Substitutions in a minibinder against a Clostridioides difficile glycosyl hydrolase-related protein

Target, the glycosyl hydrolase-related protein (possibly a single domain): MNVNNSNFTVSAIKKEEKGDGIVVRIFNGMKNEDAKGSLNINKNVNGAYSAMLDEIYDNTNKLKVNTKTVEVNSLSHCKVQTIVIK

Starting binder: SEVVFKPPNITDDDVKELVKQYKKEAKSVKRLFSKKGYQIYEIKMKRGTYLMEYKNGKLKIFKIN

This is the structural model for those sequences.
């Protein structure tokens, strides 16, 4: 997994607790700048979701996917986003 | 050697801001330990309990049950 054109930190990569997906957590430690960018996954991505810390999500949290690339939403200062990748 | 990206160090105040996020999302957030450069929080969510450990500019969050 690689980070592309991004100003966020990857703080966790793990297996999904209740499923076969991958969970990635990103963090923005910058003071005055929103973080954004994409994640390049070394496999085909069937779906990606912004989730709660406990990995709960629904279809309204779906992220854009371009084959192996997951586009993350803008992340404000000192926020964590948990992403479930299927 | 080239640094492709380098995350900034997280400060004690940054952790306080992140705690505000989890206080809105979690069932509870409990401060287990706090001093300059070292903070530990327990974050209880619907599907489990997590620890958030901040140590010398580094942040880790992991499930404990």
């Amino acid at each position: 997994m690689n980070v592309n054109n991004s100003n966020f930190t990857v703080s966790a990569i793990k297996k999904e607790e209740k499923g076969d997906g991958i969970v990635v957590r990103i963090f923005n430690g910058m003071k005055n700048e929103d973080a954004k960018g994409s994640l390049n996954i070394n496999k085909n991505v069937n779906g990606a979701y912004s989730a709660m810390l406990d990995e709960i999500y629904d279809n309204t949290n779906k992220l854009k996917v371009n084959t192996k690339t997951v586009e993350v939403n803008s992340l404000s200062h000192c926020k964590v986003q948990t992403i479930v990748i299927k | 050697s080239e640094v492709v990206f380098k995350p900034p160090n997280i400060t004690d105040d940054d952790v306080k801001e992140l705690v505000k996020q989890y206080k809105k999302e979690a069932k509870s957030v409990k401060r287990l330990f706090s001093k300059k450069g070292y903070q530990i929080y327990e974050i209880k969510m619907k599907r489990g309990t997590y620890l958030m450990e901040y140590k010398n500019g580094k942040l880790k969050i992991f499930k404990i049950n």

All structures and effects on binding described here are computational predictions, not measurements.

(1) The substitution p.Arg47Glu alters a binder loop residue that contacts target Asp54 and Ile56 and hydrogen-bonds to Asp54 through its backbone. The modelled interface deteriorates sharply, and the starting binder remains the current lead. The variant cannot be placed reliably on the target, possibly because Asp54 repels the new carboxylate.

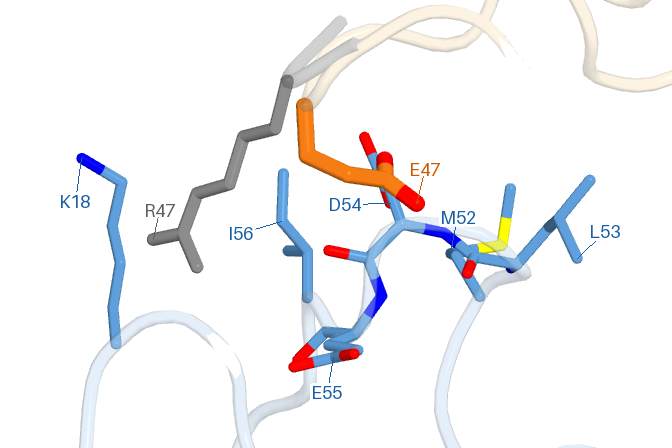
Substitution p.Arg47Glu, laid onto the earlier pose, with the old side chain in gray, the new in orange and target Lys18 and Met52 to Ile56 in blue. The close-ups each come from a single predicted structure, whose polar contacts are dashed; the description keeps to bonds found in a majority of the models.

(2) In the binder's helix, p.Glu25Gln replaces a residue lying against target Met52. This is predicted to stabilize the complex, and the design becomes the current lead. Gln25 keeps that contact and hydrogen-bonds to the backbone of target Leu53, while binder Lys6 forms a backbone pairing with target Ser11. The amide probably helps because it can donate a hydrogen bond, which a carboxylate cannot.

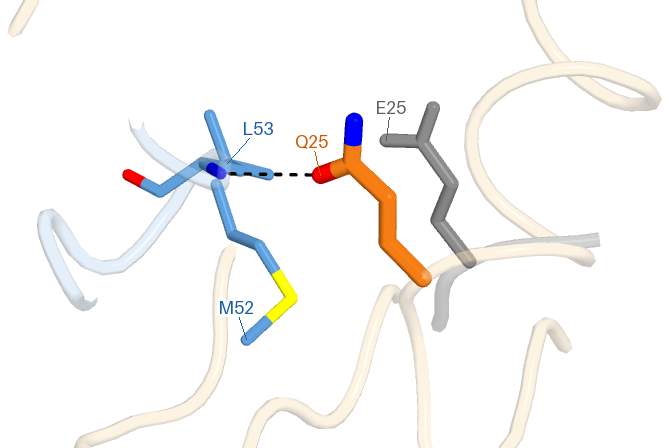
Substitution p.Glu25Gln with target Met52 and Leu53.

(3) The substitution p.Tyr22Phe removes the hydroxyl from a helix residue resting on target Leu53. The modelled interface improves, and Phe22 is carried forward. The ring now reaches target Val80 as well, and binder Glu17 gains a salt bridge with target Lys79. A wholly nonpolar ring likely suits these aliphatic neighbours better.

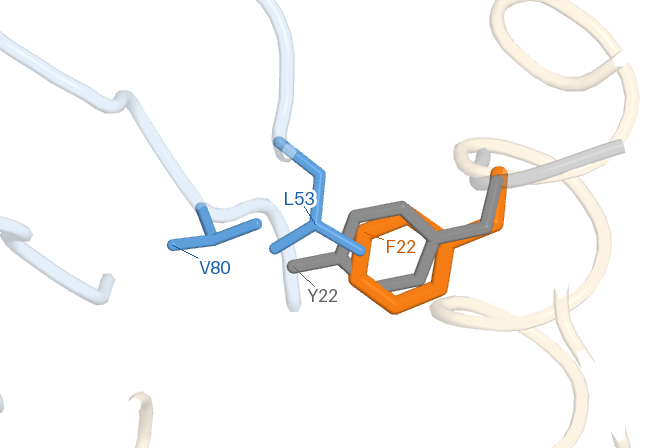
Substitution p.Tyr22Phe with target Leu53 and Val80.

(4) This design combines p.Asp14Ser, p.Glu17Val and p.Tyr50Trp. Binder Asp14 and Glu17, both helical, touch target Cys78 and form salt bridges with target Lys31 and Lys79, respectively; Tyr50, on strand 4, lies against target Leu53 and Asp54. A much weaker binder is expected, so the current lead stands. The packing largely survives but both salt bridges disappear, a plausible cost that cannot be separated from the effect of the bulkier Trp50.

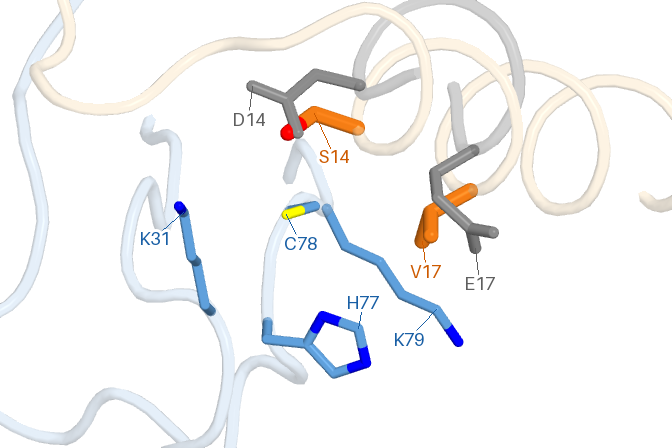
Substitutions p.Glu17Val and p.Asp14Ser with target Lys31, His77, Cys78 and Lys79.

(5) Here p.Pro8Thr, p.Glu17Trp and p.Gln25Arg come together. Binder Pro8, on strand 1, contacts target Thr9 and Phe27; Glu17 meets target Cys78 and Lys79; and Gln25 meets target Met52 and Leu53. The set is predicted to destabilize the complex severely and is dropped. Thr8 only grazes target Gly29, Trp17 touches Lys79 without a salt bridge, and binder Arg25 lacks the hydrogen bond to Leu53. Any of these losses could contribute.

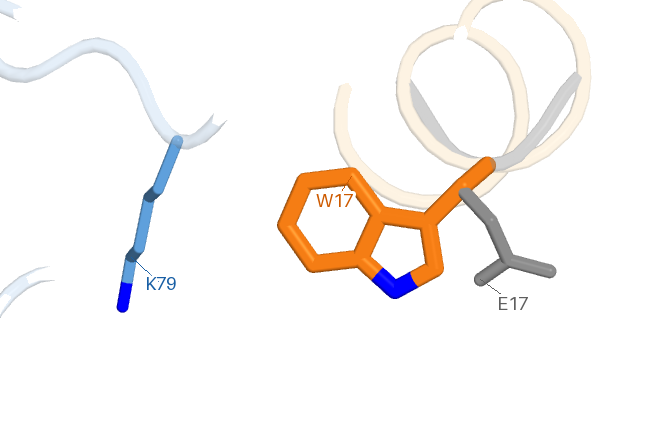
Substitution p.Glu17Trp with target Lys79, the old binder laid onto the new pose.

(6) The substitutions p.Thr11Asn, p.Asp14Glu and p.Phe22Asn affect a binder loop residue that brushes target Lys31, the acid paired with that lysine, and the ring on target Leu53 and Val80. The modelled interface deteriorates, leaving the current lead in place. Asn11 and Glu14 behave much like their predecessors, but Asn22 scarcely reaches Leu53 and loses Val80. Reduced hydrophobic packing is the likeliest cause, although it is not isolated.

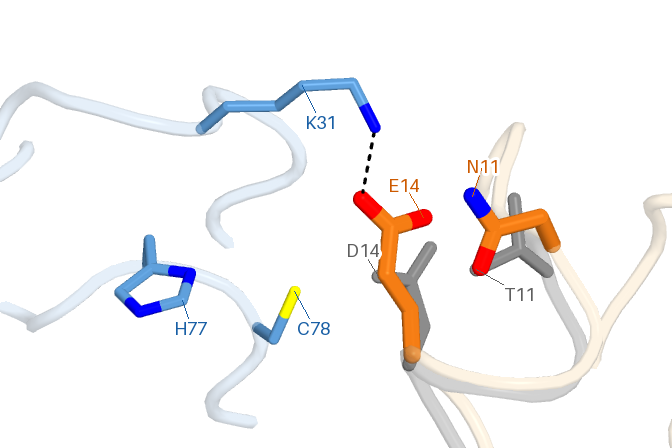
Substitutions p.Asp14Glu and p.Thr11Asn with target Lys31, His77 and Cys78.

(7) This design carries p.Phe5Leu, p.Asp14Glu and p.Glu17Val. Binder Phe5, on strand 1, covers target Ser11, Arg25, Phe27 and Val80, while the two acids pair with target Lys31 and Lys79. It is expected to be a weaker binder and is not kept. Leu5 contacts target Ile13 instead, suggesting that the strand shifts. Glu14 retains its salt bridge and Val17 cannot, so either the shift or the lost charge pair may be responsible.

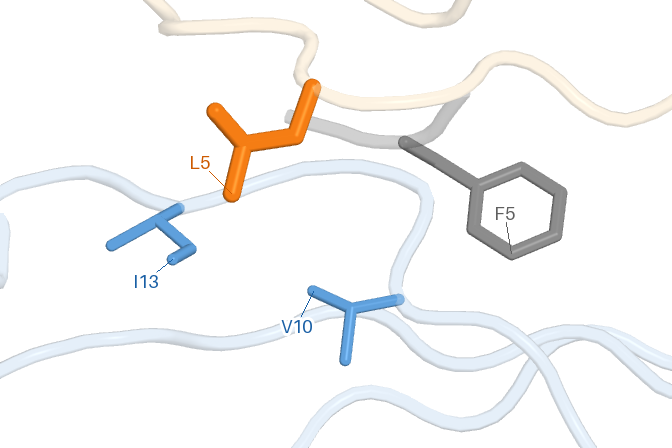
Substitution p.Phe5Leu with target Val10 and Ile13, the old binder laid onto the new pose.

(8) The substitutions p.Lys46Leu, p.Arg47His and p.Tyr50Arg all face one target loop. Binder Lys46 and Arg47 make backbone hydrogen bonds to target Asp54 and touch Ile56, Arg47 also reaches target Lys18, and Tyr50 rests on Leu53 and Asp54. The modelled interface deteriorates markedly, and the current lead is retained. His47 hydrogen-bonds to Lys18 and Arg50 pairs with target Glu17, but Leu46 loses its hydrogen bond and its Ile56 contact. The new polar interactions apparently cannot offset a loosened loop or the missing tyrosine ring.

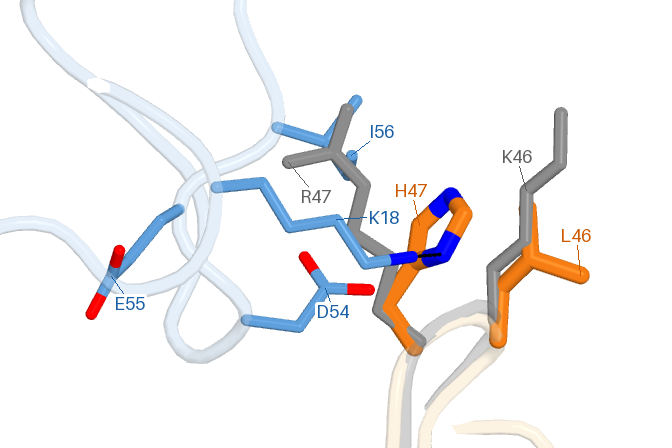
Substitutions p.Arg47His and p.Lys46Leu with target Lys18, Asp54, Glu55 and Ile56.

(9) Near the binder's N-terminus, p.Glu2Asn and p.Val3Leu change residues with no persistent target contact, and p.Pro7Ala changes a strand residue touching target Phe27. Together they are predicted to stabilize the complex, and all three enter the current lead. Ala7 still touches Phe27, and binder Lys6 gains a further backbone hydrogen bond to target Ser11. Removing proline may ease strand pairing, though the individual effects are unresolved.

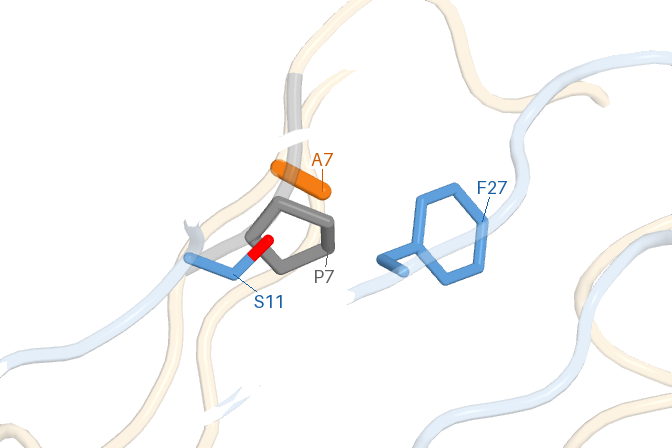
Substitution p.Pro7Ala with target Ser11 and Phe27.

(10) This design combines p.Val4Ser, p.Ala7Trp and p.Leu18Asp. Binder Val4 touches target Lys14 and hydrogen-bonds through its backbone to target Arg25, while binder Ala7 and Leu18 both contact target Phe27. A far weaker binder is expected, and the set is discarded. No dependable binding arrangement emerges. Crowding by tryptophan, a charge against Phe27 and the lower strand propensity of serine are all possible causes.

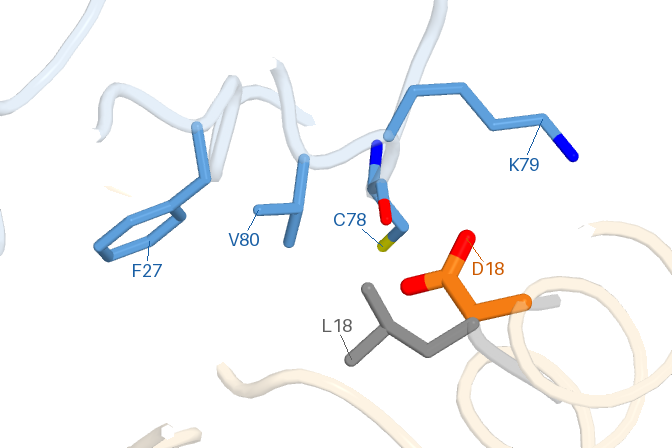
Substitution p.Leu18Asp with target Phe27, Cys78, Lys79 and Val80.

(11) The substitution p.Asn56Asp adds a negative charge to a binder loop with no stable target contact at this position. It is predicted to destabilize the complex, so Asn56 stays. Asp56 likewise makes no lasting contact. Binder Arg47 now lies close to the similarly charged target Lys18, but the contacts offer no clear explanation.

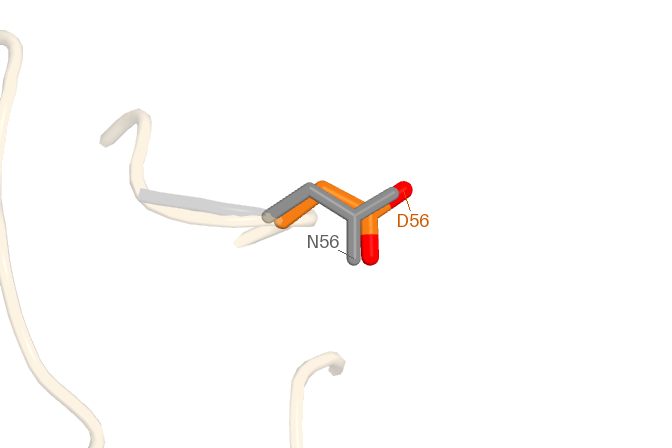
Substitution p.Asn56Asp, with no target residue near enough to draw.

(12) On binder strand 5, p.Lys60His replaces another residue without a persistent target contact. The modelled interface deteriorates, and the current lead is unchanged. His60 also stays clear of the target, yet binder Val4 loses target Lys14 and Lys6 loses its backbone pairing with target Ser11. The effect appears indirect, and its route is unclear.

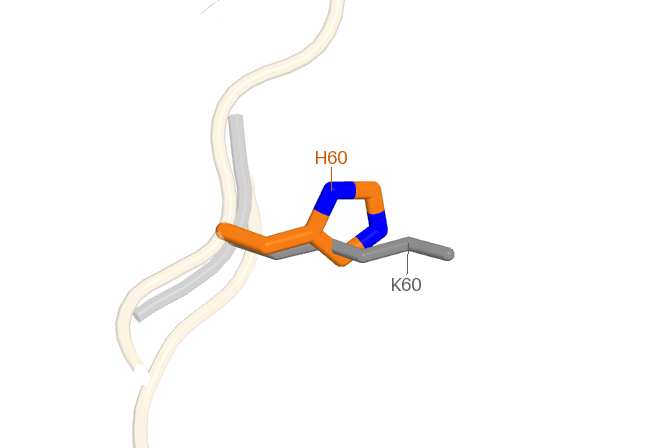
Substitution p.Lys60His, with no target residue within drawing range.

(13) The substitution p.Tyr50Ile removes the binder ring lying on target Leu53 and Asp54. Alone, it is predicted to destabilize the complex greatly, and Tyr50 is kept. Ile50 touches only Leu53, and binder Lys6 loses its hydrogen bonds to target Ser11. Tyrosine's particular shape and polar tip may matter, since the Trp50 and Arg50 designs also fare poorly despite reaching both residues, albeit alongside other substitutions.

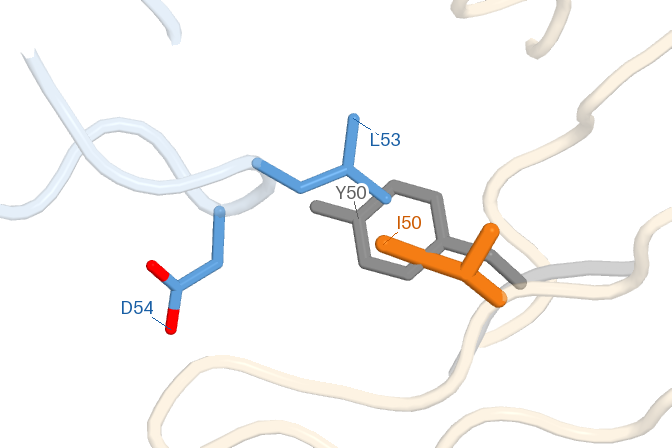
Substitution p.Tyr50Ile with target Leu53 and Asp54.

(14) This design carries p.Phe5Met, p.Ile10Met and p.Asp14His. Binder Phe5 covers target Ser11, Arg25, Phe27 and Val80; Ile10, in a loop, touches Phe27; and Asp14 meets target Lys31 and Cys78. It is expected to be a stronger binder and becomes the current lead. Met5 keeps all but Phe27, which Met10 still contacts. His14 gives up the salt bridge but lies against target Phe27, Gly29 and Cys78 and hydrogen-bonds to the Gly29 backbone. Binder Leu18 gains target Lys79 and Val80, while binder Glu17 loses its Lys79 salt bridge. Broader packing may outweigh the lost charge pairs, although no single substitution can be credited.

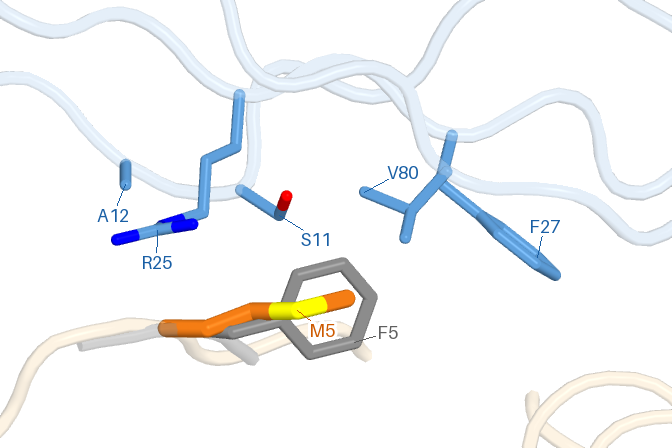
Substitution p.Phe5Met with target Ser11, Ala12, Arg25, Phe27 and Val80.

(15) Here p.Phe22Ile, p.Ile43Ser and p.Arg47Tyr are combined. Binder Phe22 contacts target Leu53 and Val80; Ile43, on strand 3, also touches Leu53; and Arg47 meets target Lys18, Asp54 and Ile56. The modelled interface deteriorates substantially, and none is adopted. Ile22 misses Val80 and Ser43 no longer holds Leu53, while Tyr47 keeps Asp54 and Ile56 but not Lys18. A thinner hydrophobic cluster around Leu53 is a likely cause.

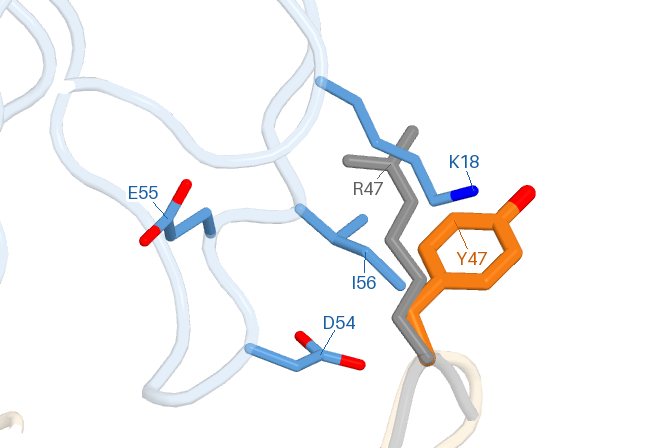
Substitution p.Arg47Tyr with target Lys18, Asp54, Glu55 and Ile56.

(16) The substitution p.Arg47Asn neutralizes the binder residue that contacts target Asp54 and Ile56 and sits near the positive charge of target Lys18. The modelled interface is essentially unchanged, and the current lead keeps Arg47. Asn47 preserves the backbone hydrogen bond and the packing on Asp54 and Ile56, losing both contact with Lys18 and the possible repulsion. Positive charge thus seems dispensable here, suggesting that the acid itself is the problem in design 1.

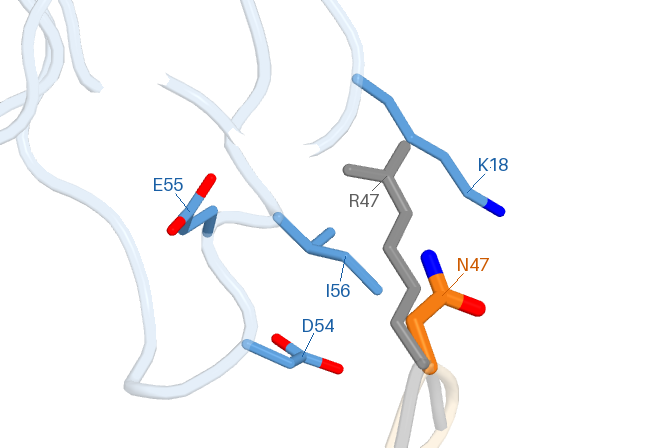
Substitution p.Arg47Asn with target Lys18, Asp54, Glu55 and Ile56.

Design 14 is the best overall and is expected to be a much stronger binder than the starting sequence, with a confidently modelled interface. It carries p.Glu2Asn, p.Val3Leu, p.Phe5Met, p.Pro7Ala, p.Ile10Met, p.Asp14His, p.Tyr22Phe and p.Glu25Gln.

Final binder: SNLVMKAPNMTDDHVKELVKQFKKQAKSVKRLFSKKGYQIYEIKMKRGTYLMEYKNGKLKIFKIN

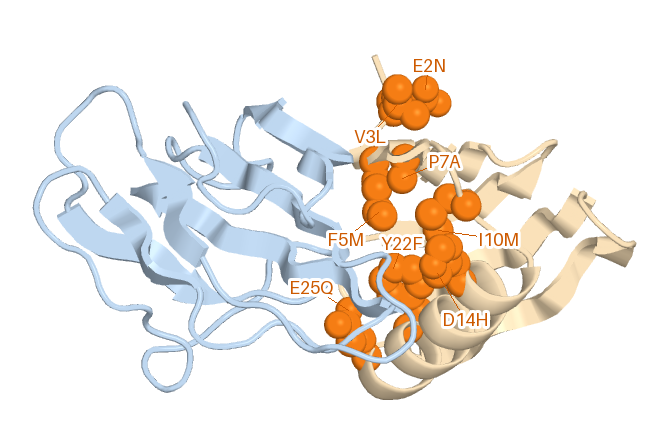
The whole final complex, with the target in pale blue, the binder in pale orange and side chains that differ from the start as orange spheres.

The predictions favor a binder that surrounds target Leu53 and Val80 with hydrophobic side chains, supplied by binder Leu18, Phe22, Ile43, Met45 and Tyr50. Single substitutions support phenylalanine over tyrosine at 22, tyrosine over isoleucine at 50, and a neutral amide at 25 that bonds to the target Leu53 backbone. With less certainty about individual residues, they favor Met10 and His14 against target Phe27, and Met5 on a first strand whose backbone bonds to target Ser11 and Arg25. Binder residues 46 and 47 should keep their backbone hydrogen bonds to target Asp54, with arginine or asparagine at 47.

The predictions disfavor an acid at binder position 47 and, from combined substitutions only, small polar or acidic residues at 18, 22 and 43. Salt bridges from binder positions 14 and 17 appear expendable when packing compensates. Residues away from the interface are not necessarily free to vary, as both p.Asn56Asp and p.Lys60His are predicted to destabilize the complex.